How does a binder grip a surface crowded with negative charge while also covering the greasy side chains in between? That was the problem posed by this site on a phage protein from Clostridium botulinum.

Target: MNMKKCTYVAILTQDLECGGYCITFPDFKGCITEGDDIADAYYMAHDALELHLTGMLEDGDEIPSPTDLKDIKLEKGQYTMIVQVEV

Starting nanobody: QVQLVESGGGSVQAGGSLRLSCAASGSIFSNYIMGWYRQAPGKQRELVAAINSDGDPRYADFVKGRFTISRDNAKNTVYLQMNSLKPEDTAVYYCKARQRISYDGGPLPRYWGQGTQVTVSS

Backbone model:
């Protein structure tokens, strides 16, 4: 079976207590993870999104359309990453 | 609730090889990202390599192809094959497991092994 590419925006919020980032997805409220630095954050975001989407597909849930990057409002200390997974 | 036990450390000459093992118990191995970190005296603990449940590895820049991380899900074990060892690789190596997703929005649980000493003589 060929895997399908899915692309979504992740929001990284700097966590001053640990020095890393909290990672959330506007399109997936239950998909929350952390990264120790920017490179780690991309790795963790990719992993979390893949796991969350796989679970949704197994449960038969509808997959939301990606929020457009231009529609995301960032607060101070926040960044975006484009995350692509194959499921 | 995850317990990690490292093994395979020891002393070798520069250019030599070691294979570290980390056995995980009491957990659902597929829910965790497994990794190796190291700490030399007077330095902060730093990432060496990590591998997710799909088998996708990540390496620190200093590894430069000398180390290979792998996992055996049937044995709940992660490995670090270390080749072309240099004296600067001397450190205590720690296995780390961390949960992939925060189910309650709080900090992700992280578990560390006891560490295994790697000493590389010039």
């Amino acid at each position: 079976m060929n895997m399908k590419k899915c692309t979504y925006v992740a929001i990284l919020t700097q966590d001053l207590e640990c020095g890393g980032y909290c990672i959330t997805f506007p399109d997936f409220k239950g998909c929350i993870t952390e990264g120790d630095d920017i490179a780690d954050a991309y790795y963790m975001a990719h992993d979390a999104l893949e796991l969350h989407l796989t679970g949704m597909l197994e449960d038969g849930d509808e997959i939301p359309s990606p929020t457009d990057l231009k529609d995301i409002k960032l607060e101070k200390g926040q960044y975006t990453m484009i995350v692509q997974v194959e499921v | 609730q995850v317990q990690l036990v490292e093994s395979g450390g020891g002393s070798v000459q520069a250019g030599g090889s070691l294979r570290l093992s980390c056995a995980a118990s009491g957990s659902i191995f597929s829910n965790y990202i497994m990794g190796w970190y190291r700490q030399a005296p007077g330095k902060q603990r730093e990432l060496v390599a990590a591998i997710n449940s799909d088998g996708d590895p990540r390496y620190a820049d200093f590894v430069k192809g000398r180390f290979t991380i792998s996992r055996d899900n049937a044995k709940n074990t992660v490995y670090l094959q270390m080749n072309s060892l240099k004296p600067e690789d001397t450190a205590v190596y720690y296995c780390k497991a961390r949960q992939r997703i925060s189910y309650d929005g709080g900090p992700l649980p992280r578990y560390w092994g006891q560490g295994t000493q790697v000493t590389v003589s010039s």

Residues are numbered sequentially along each chain. The target offered E34 on a strand, D36 in a loop, and helical D40, D47 and E50, interspersed with I32, Y43, M44, A48 and L51. Each trial edited the template, meaning the best design so far. All structures and binding effects here were computed and would need experiments to confirm them.

## Trial 1: R98L and R110I

These CDR3 edits made predicted affinity far lower. R98 had formed salt bridges with target D36 and D40, and R110 with E34 and D36. The variant had no reliable pose, plausibly because hydrocarbon side chains cannot compensate those acids.

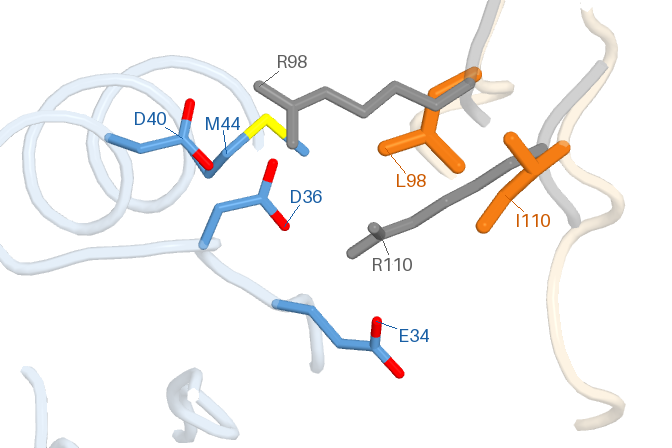
R98L and R110I overlaid on the template's pose near target E34, D36, D40 and M44, with old side chains gray, new ones orange and target residues blue. Here and below, any dashes link polar atoms that lie close in one sampled model; the text counts only contacts that most of the models share.

## Trial 2: D54R

Predicted affinity was far higher with D54R in CDR2. The aspartate had sat near the like charge of target E50, whereas arginine packed against E50 and formed a salt bridge, probably turning repulsion into attraction. Binder R58 also gained contacts with target D37 and A39. This became the template.

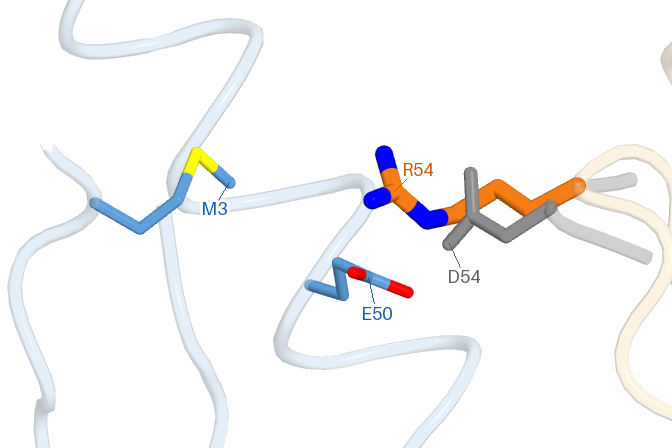
D54R with target M3 and E50.

## Trial 3: I101V and Y103I

This CDR3 pair lowered predicted affinity. Valine still touched target A48 and L51, and neither residue at 103 made a lasting contact. Binder K96 lost its salt bridge to target D36, though neither edit could be singled out as the cause.

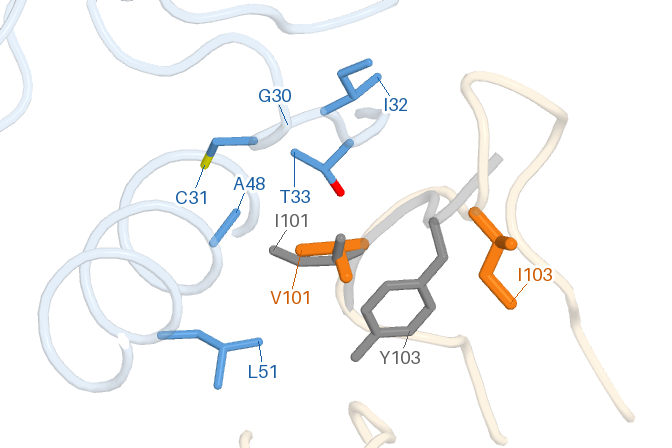
I101V and Y103I with target I32, A48, L51 and neighbours.

## Trial 4: G106D

With G106D in CDR3, predicted affinity was lower. Both residues only grazed target E34, so the contacts left this unexplained. Extra negative charge or lost glycine flexibility may have mattered.

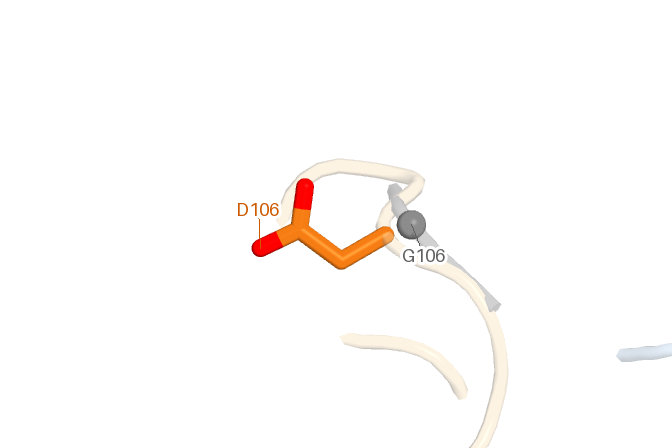
G106D, with no target residue close enough to draw.

## Trial 5: I51H and R58Y

Together these CDR2 edits gave far lower predicted affinity and no dependable pose. Binder I51 had only brushed target Y43, but R58 had bridged to D37 and D40 while lying against A39 and Y43. Losing that charge was a likely cost, although histidine might also have disturbed the nanobody's fold.

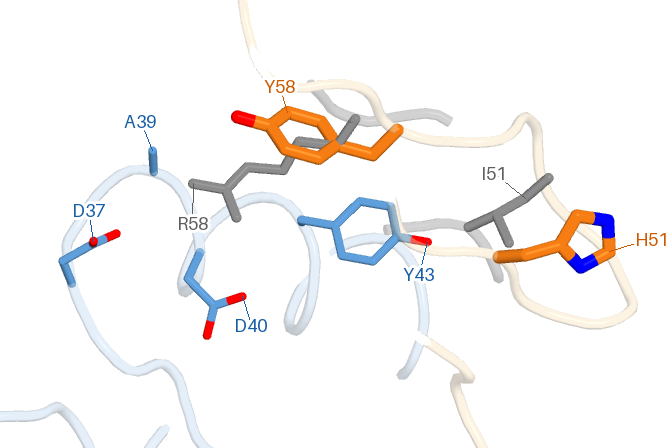
I51H and R58Y with target D37, A39, D40 and Y43.

## Trial 6: N52F and D56N

Predicted affinity fell steeply with this CDR2 pair. Phenylalanine traded N52's hydrogen bonds to target Y43 and D47 for packing on Y43 and M44. N56 shed the like charge near target E50 but also lost a hydrogen bond to Y43. Binder S53 gained bonds to D47, while I33 lost contact with Y43 and D47, suggesting a disruptive rearrangement.

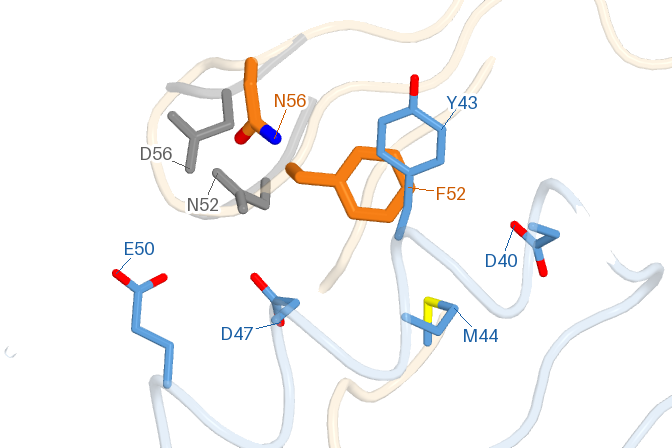
N52F and D56N with target D40, Y43, M44, D47 and E50.

## Trial 7: R100T

R100T in CDR3 left predicted affinity far lower. Threonine kept the backbone hydrogen bond to target T33 and packed against D47, A48 and L51, but could not reproduce the salt bridge to D47. Binder R58 and K96 each lost a salt bridge too. Packing apparently could not replace charge here.

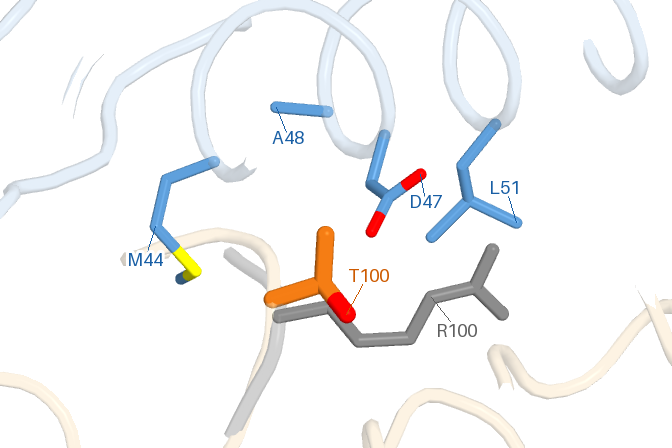
R100T with target M44, D47, A48 and L51.

## Trial 8: S102G

Predicted affinity was much lower after S102G in CDR3. The backbone hydrogen bond to target I32 survived, but packing against I32 vanished, as did binder R98's bridge to target D36. Glycine may have loosened the loop.

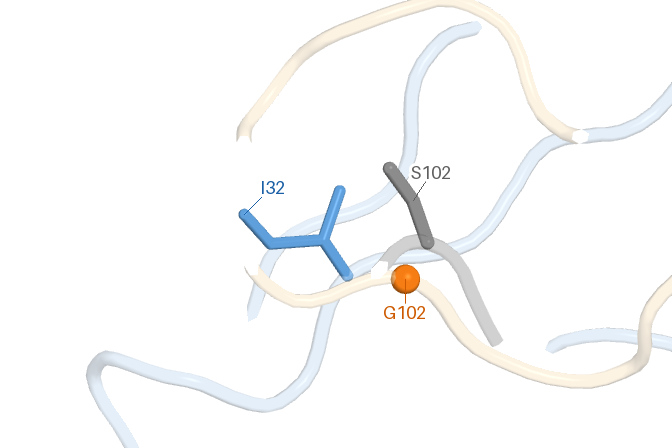
S102G with target I32.

## Trial 9: N52Y and L108R

This combination gave far lower predicted affinity. In CDR3, R108 gained a salt bridge to target E34 but gave up leucine's packing on T33. In CDR2, Y52 bonded to target D40 and touched Y43 and M44, losing asparagine's hydrogen bonds. As with F52, binder I33 lost contact with Y43 and D47, so an aromatic ring may have crowded this spot.

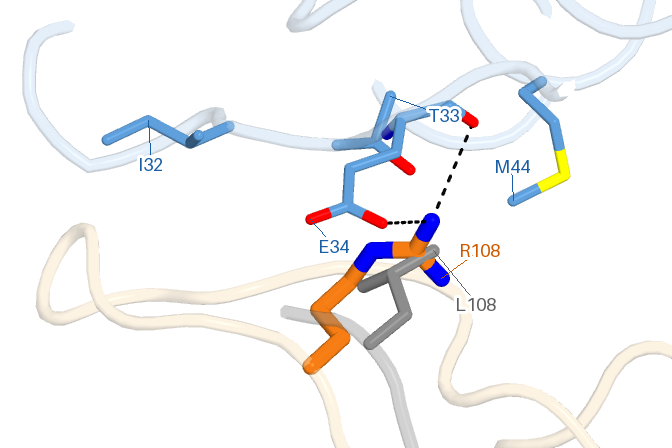
L108R with target I32, T33, E34 and M44.

## Trial 10: D56S and R98G

Predicted affinity dropped sharply with D56S in CDR2 and R98G in CDR3, and no credible pose emerged. D56 had hydrogen-bonded to target Y43, while R98 had engaged D36, D40 and M44. The result echoed the earlier removal of R98, though both came with a second edit.

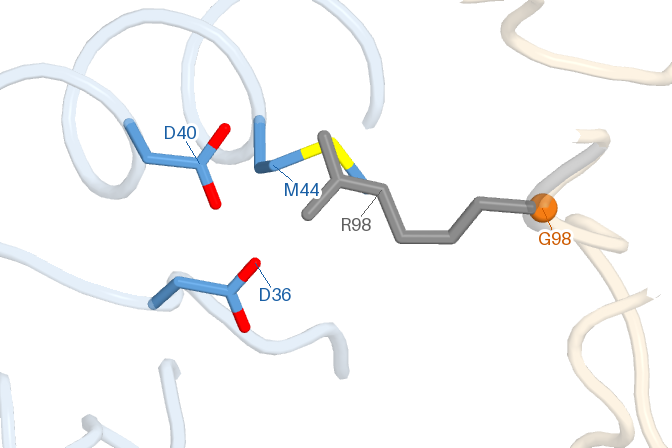
R98G overlaid on the template's pose near target D36, D40 and M44.

## Trial 11: R54V and G105H

These edits yielded far lower predicted affinity and an uncertain pose. Valine removed the charge that had paired CDR2 with target E50, a probable contributor. Histidine added bulk where CDR3's G105 had skimmed target I32.

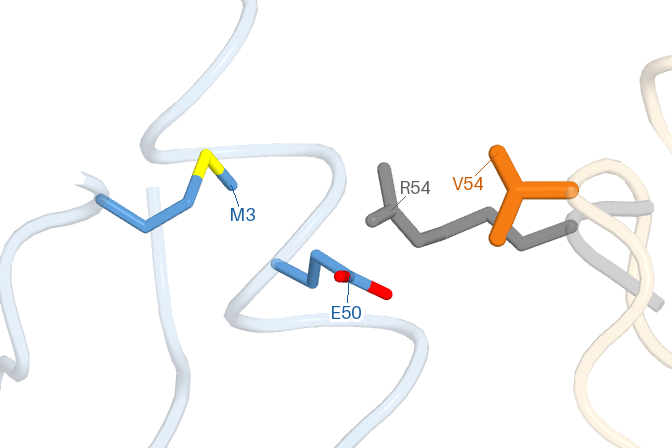
R54V with target M3 and E50.

## Trial 12: I51A and L108F

Predicted affinity was far lower for this pair. Binder A51 remained marginal to target Y43. F108 extended its packing to target I32 but lost leucine's backbone hydrogen bond to E34, and binder R98 lost its bridge to D36. The larger ring may have shifted CDR3.

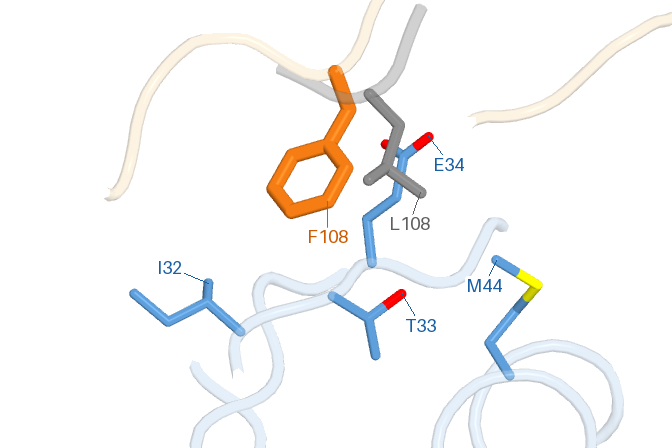
L108F with target I32, T33, E34 and M44.

## Trial 13: R58K and L108F

Combining R58K with L108F made predicted affinity much lower. Lysine retained target D40 and Y43 but lost D37 and A39, perhaps lacking arginine's broad charged head. F108 again lacked the hydrogen bond to E34. Binder Y103 gained contacts with target G30 and H52, while binder N52, K96 and S102 lost interactions.

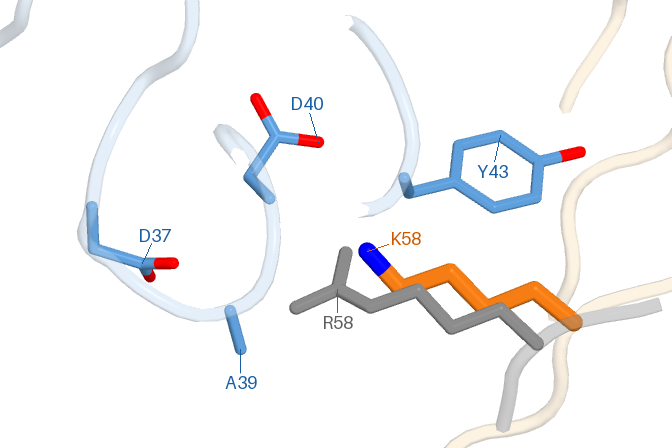
R58K with target D37, A39, D40 and Y43.

## Trial 14: R100N

R100N brought far lower predicted affinity. Asparagine kept the backbone bond to target T33 and hydrogen-bonded to D47, but lost the salt bridge and the contact with L51. Although binder R54 now bridged to D47, both substitutions at 100 suggested a need for a long, positive side chain there.

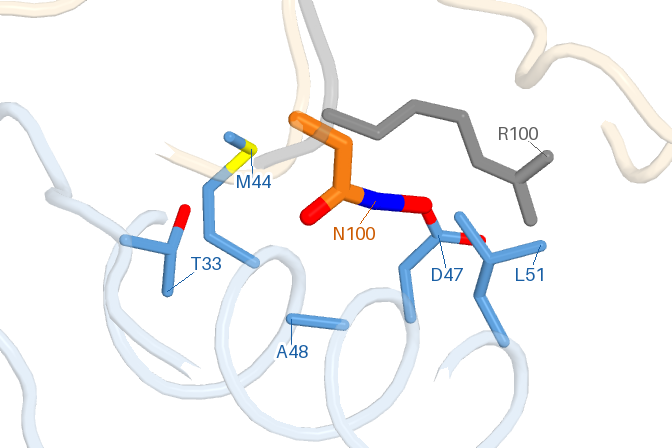
R100N with target T33, M44, D47, A48 and L51.

## Trial 15: I101V and P109K

Predicted affinity was higher with this CDR3 pair, which became the template. V101 preserved packing on target A48 and L51, position 109 made no persistent contact before or after, and binder I33 lost contact with target D47. The contacts did not explain the gain. Lysine may have helped through overall charge or loop shape, but was never tested alone.

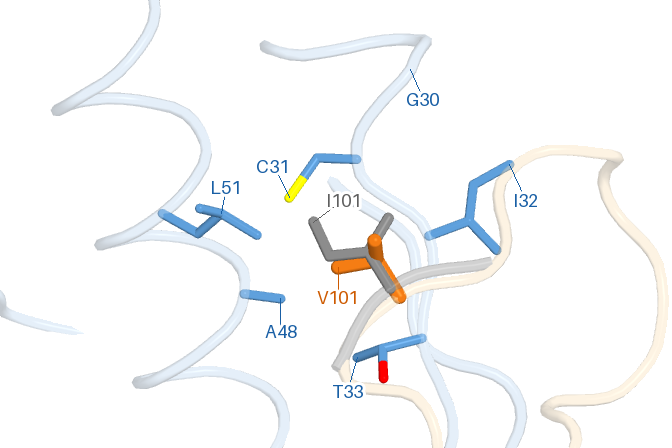
I101V with target I32, A48, L51 and neighbours.

## Trial 16: I33T and Q99E

I33T in CDR1 and Q99E in CDR3 raised predicted affinity, and both were kept. Binder T33 held on to target M44 but released Y43, while position 99 still only grazed M44. Binder N52 gained packing on Y43 and D47 and lost its hydrogen bond to D47. The smaller threonine may have let it settle differently, though neither edit was isolated.

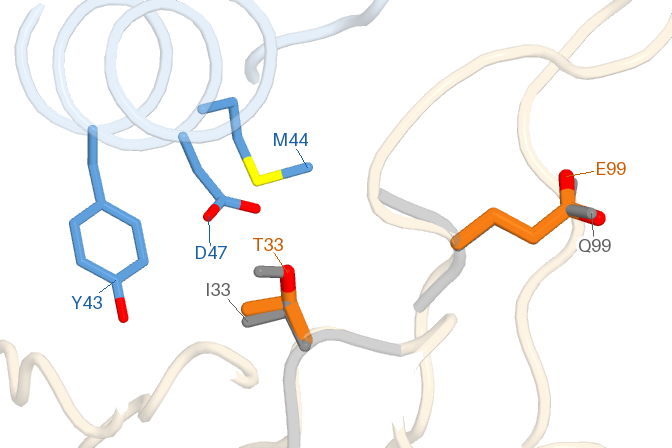
I33T and Q99E with target Y43, M44 and D47.

## What this target wants

The best design carried I33T, D54R, Q99E, I101V and P109K, with a confidently modelled interface and far higher predicted affinity than the start.

Final nanobody: QVQLVESGGGSVQAGGSLRLSCAASGSIFSNYTMGWYRQAPGKQRELVAAINSRGDPRYADFVKGRFTISRDNAKNTVYLQMNSLKPEDTAVYYCKARERVSYDGGPLKRYWGQGTQVTVSS

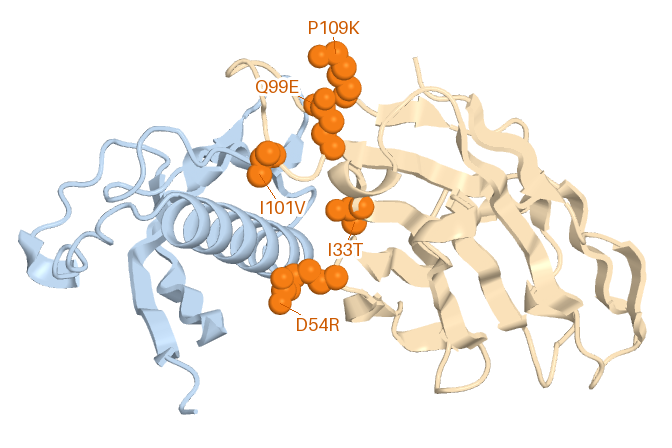
The final complex, with the target pale blue, the binder pale orange and changed side chains as orange spheres.

The predictions favored positive side chains placed directly against the target's acids. Single edits supported binder R54 at E50 and R100 at D47. R58 at D40, K96 at D36, R98 at D36 and D40, and R110 at E34 and D36 completed the network, though none was tested alone.

Between these charges, the predictions favored modestly sized binder residues: T33 on target M44, N52 on Y43 and D47, V101 on A48 and L51, S102 on I32, and L108 on E34. They disfavored glycine at 102, aspartate at 106 and removal of the interface arginines, as well as aromatics at 52 or 108 in the pairs tried. Net charge alone was a poor guide, since the favored design gained E99 and kept D56, which hydrogen-bonded to target Y43 despite lying near E50.